# Refining a minibinder against a UspA domain-containing protein

The target is a UspA domain-containing protein from an unclassified Nitrospirota bacterium: MFRTILVPTDFSSCSRKAYDKAAELAVRFDGKIILMTVVDQRILDSAGRLGLGTKRTVEAAALKETKRLFTRFVKALRDRGRIREEAIVFGAPDAEIAKKAREIRADLIVMGSHGKTGPIDYVLFGSTAEKIVRMTPCPVLTVPL

The starting binder has 63 residues: MSKYKEFKNLDDLLEHAGKAIAITKTKSGNIKAMVFDKDDKDEFSGKNGFTKEELKELYKVLN

Predicted starting complex, target first:
């Protein structure tokens, strides 16, 4: 159980708490962690329409900044030896998380209940988690603040 | 359809093994889970929820 754990992150404190729980499980069950972030493609498309660069140059700049943030985030993590992969993907967060979970045959997704902009869905048990569950057979642990 | 349920103890949670597909801990210390009715033929058909053994271990990690 818990041999392949997918941990999406937006580099927030909540996603770090989610990582800490995933690391605890990975140590206990000799599992591996796939750490991922999704660069929201709709935000990049909007930046291109505003004349901030070509699609290619906007995506390259976003990738470079995301790599910098990802390196800083990982440097502060415990049990980093359990991280088998660090992935940056472009797209819609719920769709790309579900797709990645299928690709790696994850047996658990561990994610925060809150994102950068606060609670995604406090009343409905994290709307992103519900969307992922509808898209993939992989079960989800959400970690509160 | 899917239903969110709150459980005060492990034994109640284990009765939903195979049907609980998302889980978290509430601020009150209870476990909240998304539970599916396997008799329903919706887009969740064919999903495998957490096993009893998985729920036991997650309960430990959450407490």
């Amino acid at each position: 159980m818990f041999r392949t754990i997918l941990v999406p992150t937006d580099f927030s404190s909540c996603s770090r708490k989610a990582y800490d729980k995933a690391a605890e499980l990975a140590v206990r069950f000799d599992g591996k962690i796939i750490l991922m972030t999704v660069v929201d493609q709709r935000i990049l498309d909007s930046a291109g329409r505003l004349g901030l660069g070509t699609k290619r140059t906007v995506e390259a700049a976003a990738l470079k900044e995301t790599k910098r943030l990802f390196t800083r985030f990982v440097k502060a993590l415990r049990d980093r030896g359990r991280i088998r992969e660090e992935a940056i993907v472009f797209g819609a967060p719920d769709a790309e998380i579900a797709k990645k979970a299928r690709e790696i045959r994850a047996d658990l997704i561990v994610m925060g209940s809150h994102g950068k902009t606060g609670p995604i869905d406090y009343v409905l048990f994290g709307s992103t988690a519900e969307k992922i569950v509808r898209m993939t057979p992989c079960p989800v642990l959400t970690v509160p603040l | 359809m899917s239903k969110y349920k709150e459980f005060k103890n492990l034994d109640d949670l284990l009765e939903h093994a195979g049907k609980a597909i998302a889980i978290t801990k509430t601020k009150s210390g209870n476990i909240k889970a998304m539970v599916f009715d396997k008799d329903d033929k919706d887009e969740f058909s064919g999903k495998n929820g957490f096993t009893k053994e998985e729920l036991k271990e997650l309960y430990k990690v959450l407490n």

The binder's second strand pairs with the target's backbone at Val140 and Thr142. To one side, binder strands and loops meet target Phe125, Glu130, Val133 and Arg134. To the other, its second helix covers a hydrophobic patch of target Met1, Phe2, Leu25 and Phe29, bordered by Arg28.

All structures and binding effects here are computed, not measured. Each design mutates the working design, the best binder so far, and is compared with it.

## 1. Tyr4Ile, Ala22Val, Phe44Tyr

In the binder's strands, Tyr4 and Ala22 touch target Phe125, and Tyr4 hydrogen-bonds to Glu130. Loop residue Phe44 rests against target Arg134.

Predicted binding is essentially unchanged, so the starting binder stays. Val22 adds target Val140 and Tyr44 bonds to the Arg134 backbone, but the Glu130 bond and two backbone bonds from binder Lys47 disappear. Gains and losses may cancel.

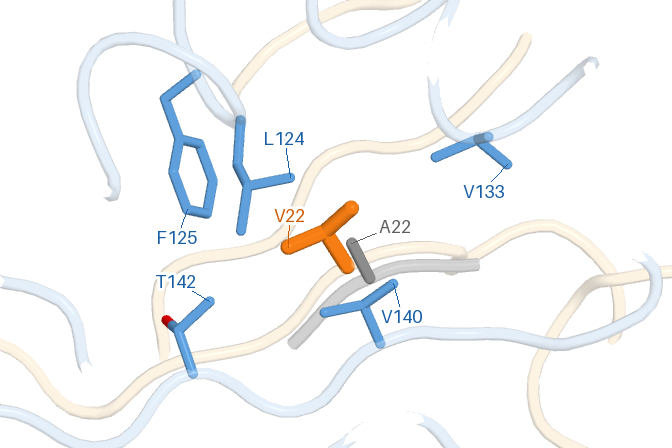
Ala22Val, with the old side chain gray and the new one orange, beside target Phe125, Val133 and Val140 in blue. Dashes in these pictures mark polar contacts in a single prediction; some don't hold up in repeat predictions, and the text doesn't count them.

## 2. Tyr4Leu, Glu54Tyr

Tyr4, the partner of target Phe125 and Glu130, changes along with helix residue Glu54, which lies against target Met1 and Phe2.

The pair is predicted to impair binding severely and is dropped. No reliable pose emerges, so contacts cannot explain the loss.

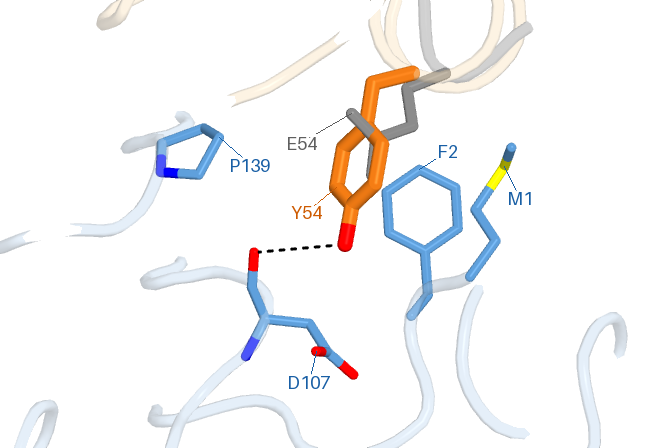
Glu54Tyr near target Met1, Phe2 and Asp107.

## 3. Phe36Ile, Val61Trp

Loop residue Phe36 has no persistent target contact, while helix residue Val61 touches target Lys21, Glu24 and Leu25.

The result is about level by the score, and neither mutation is kept. Ile36 stays off the interface. Trp61 retains target Leu25 and trades Lys21 and Glu24 for Arg28, so its bulk seems merely to shift the contact.

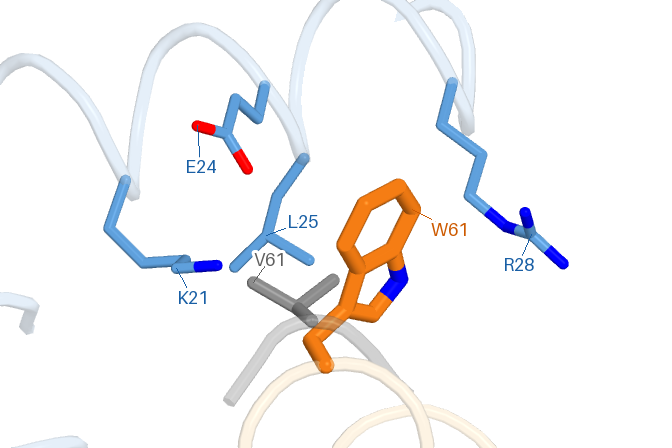
Val61Trp beside target Lys21, Glu24, Leu25 and Arg28.

## 4. Tyr4Asp, Glu57Phe

Tyr4 becomes acidic, and an aromatic ring replaces helix residue Glu57, which touches target Met1 and Phe29 and forms a salt bridge with Arg28.

The modelled interaction gets weaker, and the design is set aside. Phe57 lies against target Leu25, Arg28 and Phe29, but this probably cannot repay the lost salt bridge. Asp4 also loses the bond to target Glu130 and may repel it.

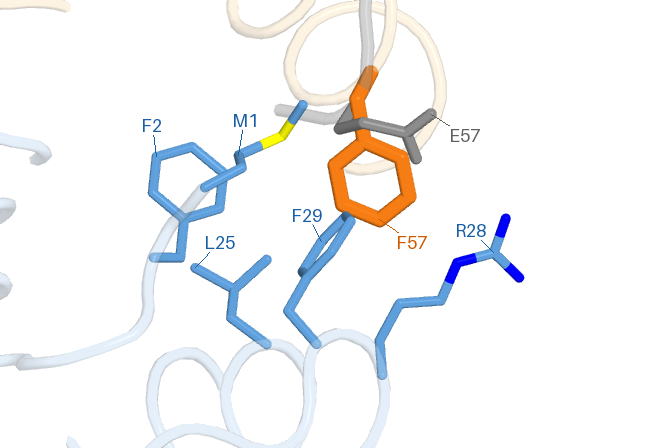
Glu57Phe with target Leu25, Arg28 and Phe29.

## 5. Glu54Lys, Glu57Met, Leu62Lys

All three sit on the second helix: Glu54 against target Met1 and Phe2, Glu57 paired with Arg28, and Leu62 against Leu141.

This design is far inferior by the score and is discarded. Lys54 bonds to the target Asp107 backbone, but Met57 cannot pair with Arg28 and Lys62 leaves Leu141. Binder Glu43 also loses its salt bridge to target Arg134. Lost charge pairing and packing probably both contribute.

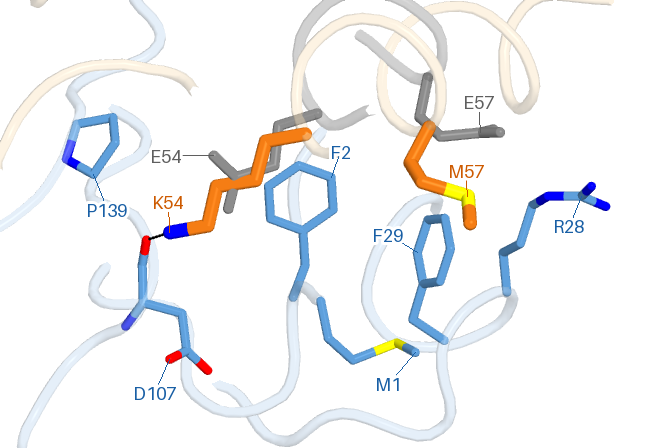
Glu57Met and Glu54Lys near target Phe2, Arg28, Phe29 and Asp107.

## 6. Tyr4Ala, Phe50Gln, Glu57Thr

Tyr4 and Glu57 shorten, while loop residue Phe50, nestled against target Leu108, Pro139 and Val140, turns polar.

The modelled interaction gets much weaker, so nothing carries forward. Gln50 keeps only target Pro139, and the bonds to Glu130 and Arg28 vanish. With three regions disturbed, no single cause can be assigned.

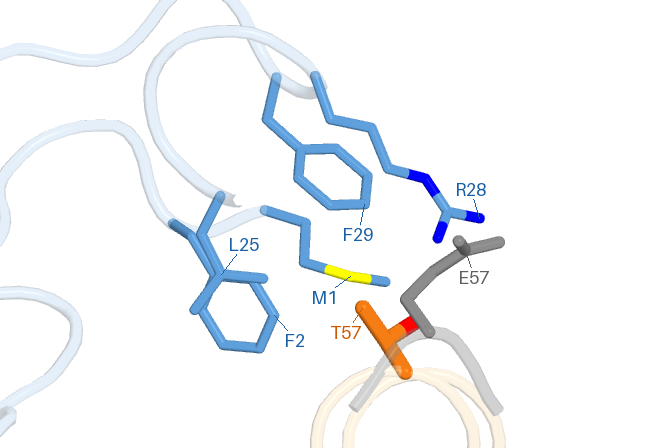
Glu57Thr beside target Phe2, Arg28 and Phe29.

## 7. Asn48Gln, Glu54Met, Val61Ile

Loop residue Asn48 only grazes target Pro137. On the helix, Glu54 meets target Met1 and Phe2, and Val61 meets Lys21, Glu24 and Leu25.

Together these are predicted to improve binding, and this becomes the working design. Gln48 makes a main-chain hydrogen bond with target Pro137, Met54 keeps the same partners, and Ile61 reaches Arg28. Methionine plausibly suits its greasy neighbours better than glutamate does, though no mutation is tested alone.

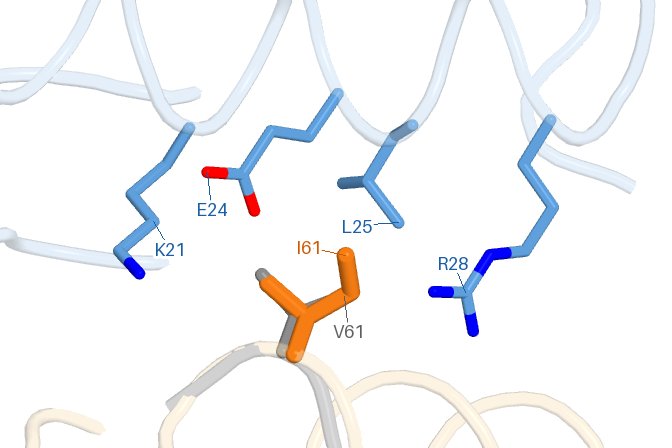
Val61Ile with target Lys21, Glu24, Leu25 and Arg28.

## 8. Tyr4Arg, Glu57Asp

Tyr4 now touches target Leu124 as well as Phe125 and Glu130, and Glu57 still pairs with target Arg28.

The mutant is inferior by the score and is not kept. Arg4 gains a salt bridge to target Glu130 but gives up hydrophobic packing. Asp57 retains its charge yet loses target Arg28, suggesting that reach matters too.

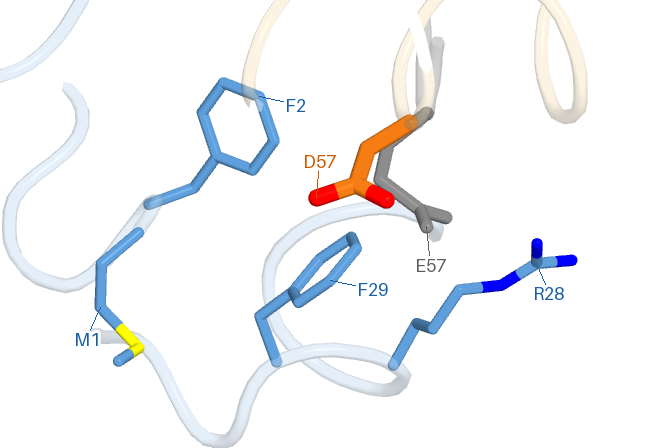
Glu57Asp near target Phe2, Arg28 and Phe29.

## 9. Ile21Leu, Met54Gln

Strand residue Ile21 touches target Val133 and pairs its backbone with Val140, while Met54 covers target Met1 and Phe2.

The changes are predicted to impair binding, and the working design stands. Both new residues keep their partners, so the contacts explain little. Placing a polar amide against hydrophobic side chains may be the cost.

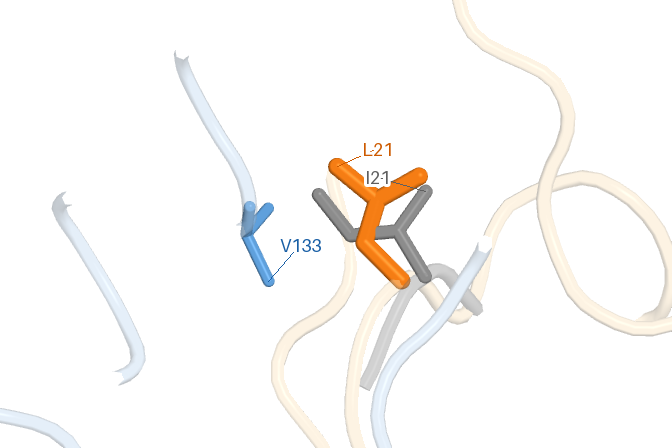
Ile21Leu beside target Val133.

## 10. Tyr4Leu, Ile23Tyr, Thr24His

Tyr4 changes with two residues of the pairing strand. Ile23 lies against target Leu141, and Thr24 touches target Leu124 and bonds to both the backbone and side chain of Thr142.

The modelled interaction weakens sharply, and all three are dropped. Strand pairing survives, but Leu4 makes no lasting contact, and His24, though reaching target Pro144, loses Leu124 and the Thr142 backbone bond. This strand may accommodate bulky rings poorly.

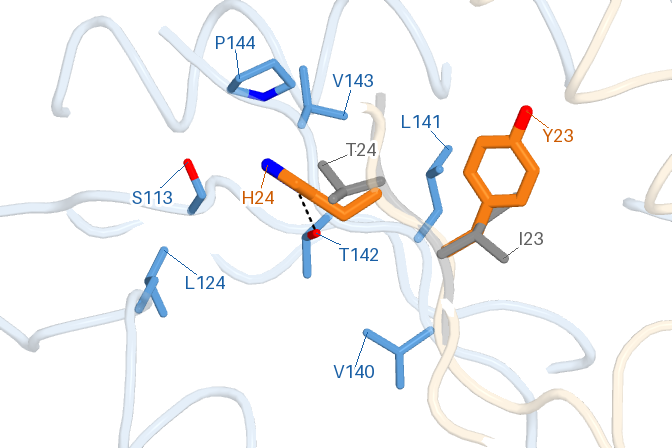
Thr24His and Ile23Tyr along target Leu141, Thr142 and Pro144.

## 11. Lys60Asn, Ile61His

Near the helix end, Lys60 brushes target Arg28, and Ile61 sits against target Glu24, Leu25 and Arg28.

By the score this pair is inferior, so it is left behind. Asn60 has no stable partner, while His61 hydrogen-bonds to target Arg28 but loses Glu24. A hydrophobic side chain probably serves better beside target Leu25.

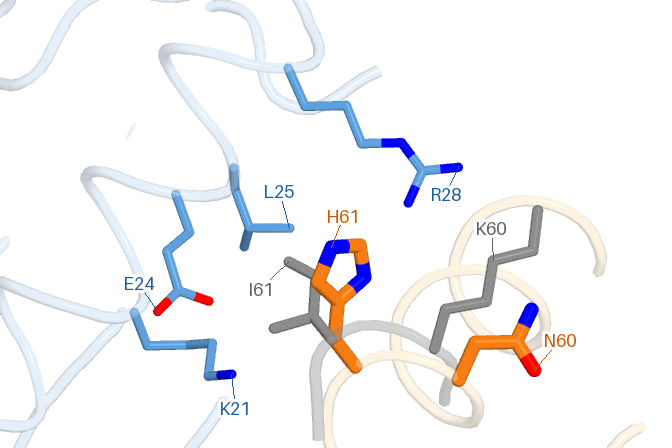
Ile61His and Lys60Asn near target Glu24, Leu25 and Arg28.

## 12. Ile23Leu, Thr24Ser, Lys47Glu

Ile23 and Thr24 contact target Leu141 and Thr142. Loop residue Lys47 hydrogen-bonds to the target backbone at Val133, Arg134 and Thr136.

The combination is predicted to impair binding greatly and is rejected. Leu23 loses target Leu141, Ser24 loses Leu124, and Glu47 merely skims Pro137, whose bond to binder Gln48 also goes. Carbonyls exposed at a helix end generally favor positive charge, making the charge reversal a likely contributor.

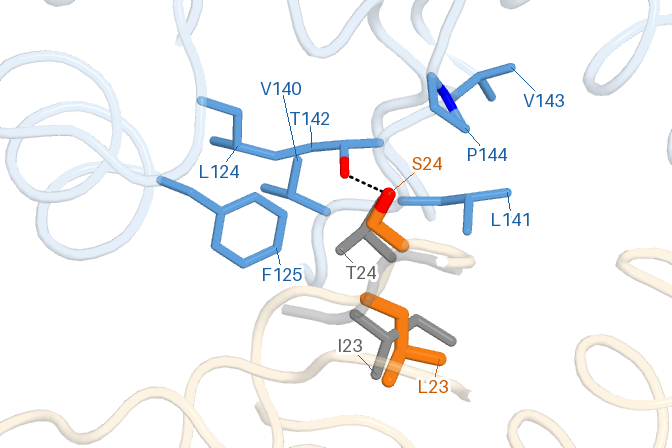
Thr24Ser and Ile23Leu with target Leu124, Leu141 and Thr142.

## 13. Lys47Met, Glu57Ser

Two binder charges are removed: Lys47, at the target helix end around Arg134, and Glu57, opposite target Arg28.

A much weaker modelled interaction leaves the working design in place. Met47 touches target Val133 and Arg134 without the backbone bonds, and Ser57 keeps only Phe29. Packing alone apparently cannot replace these polar interactions, although their separate shares are unknown.

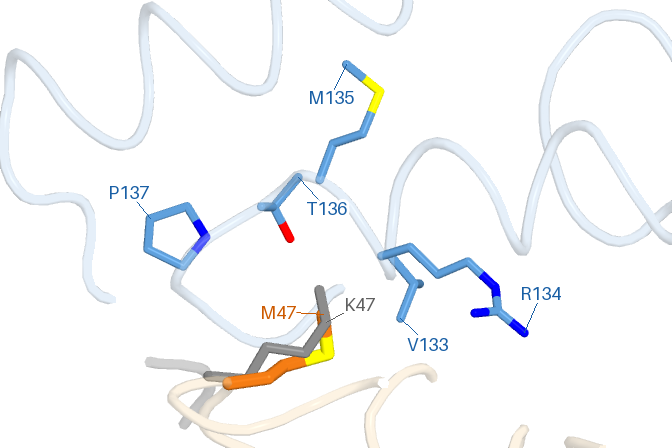
Lys47Met beside target Val133, Arg134 and Thr136.

## 14. Ile21Leu, Met34Tyr, Phe50Leu

Ile21 touches target Val133, as does Met34 on the third strand, which also meets Phe125 and Glu130. Phe50 rests on target Leu108, Pro139 and Val140.

The modelled interaction gets stronger, and all three enter the working design. Leu21 keeps its contacts, and Tyr34 hydrogen-bonds to target Glu130 as binder Tyr4 lets go. Leu50 holds only target Pro139, while binder Leu58 picks up Leu108. Tyrosine plausibly suits this mixed polar and hydrophobic surface, but its effect is not isolated.

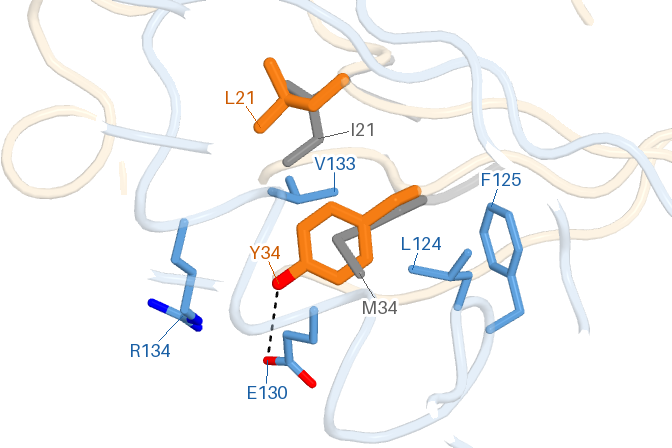
Met34Tyr and Ile21Leu near target Glu130, Val133 and Arg134.

## 15. Ala20Val, Phe36Val

Ala20 and Phe36 both lie in binder loops, and neither contacts the target consistently.

The result is superior by the score and becomes the working design. Neither valine gains a steady partner, so contacts do not explain the gain. An effect on the binder's own fold is possible.

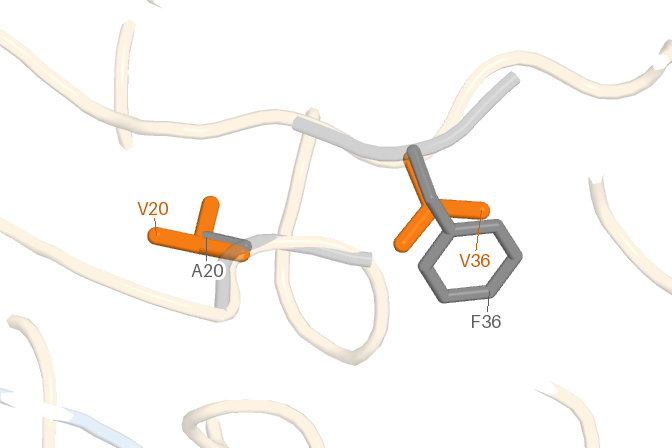
Ala20Val and Phe36Val, with no target residue near enough to draw.

## 16. Leu21Val, Ile61Gln

Leu21 lies against target Val133, and Ile61 now touches target Lys21, Glu24 and Leu25.

These mutations are predicted to impair binding and are not retained. Val21 keeps its partners, but Gln61 packs only against target Leu25, and binder Lys47 loses target Arg134. As with histidine, polarity at position 61 may be unfavorable.

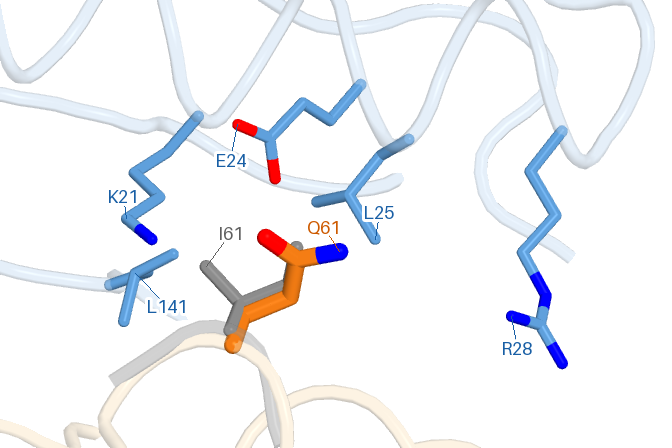
Ile61Gln beside target Lys21, Glu24 and Leu25.

## 17. Tyr4Trp, Leu62Arg

By now Tyr4 only skirts target Ala129 and Val133, whereas Leu62 still rests on target Leu141.

The design is far inferior by the score and is dropped. Trp4 reaches target Phe125, but Arg62 leaves Leu141, and binder Ile61 loses its bond to target Lys21. This echoes Leu62Lys and suggests that the position needs a hydrophobic residue.

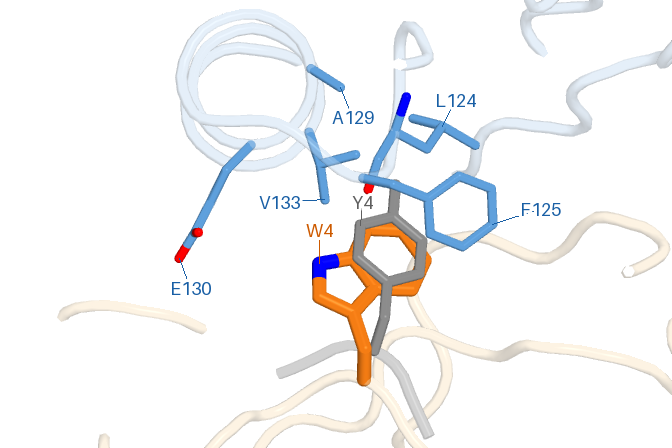
Tyr4Trp near target Phe125, Ala129 and Val133.

## The resulting binder

Design 15 is the best overall, far superior to the start by the score. It carries Ala20Val, Ile21Leu, Met34Tyr, Phe36Val, Asn48Gln, Phe50Leu, Glu54Met and Val61Ile.

Its sequence is: MSKYKEFKNLDDLLEHAGKVLAITKTKSGNIKAYVVDKDDKDEFSGKQGLTKEMLKELYKILN

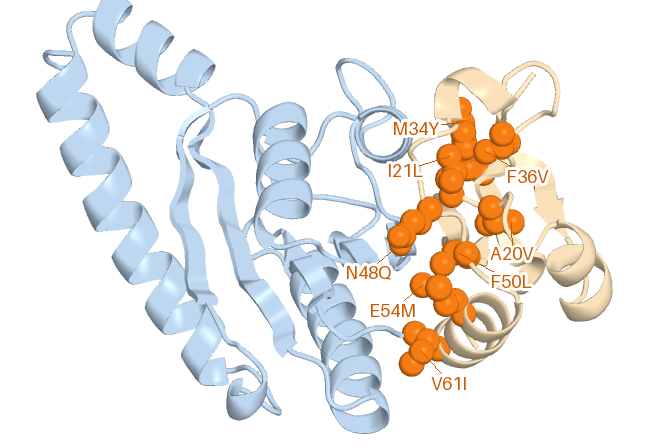
The final complex, with the target pale blue, the binder pale orange and the mutated side chains as orange spheres.

## What this target wants

The predictions favor a binder strand paired with target Val140 and Thr142, carrying an aliphatic residue at 21 along with Ile23 and Thr24. On the helix they favor hydrophobic side chains: Met54 and Leu58 over target Phe2, Ile61 against Leu25, and Leu62 against Leu141.

Around that core, they favor well-placed polar groups. Binder Lys47 caps the target helix end, Glu57 and Glu43 pair with target Arg28 and Arg134 respectively, Tyr34 lies by target Glu130 and Arg134, and the Gln48 backbone bonds to target Pro137.

Because the mutations come in groups, single-position lessons remain inferences. With that caution, the predictions argue against replacing Lys47 or Glu57, altering Ile23 and Thr24, making position 61 polar, or putting positive charge at 62.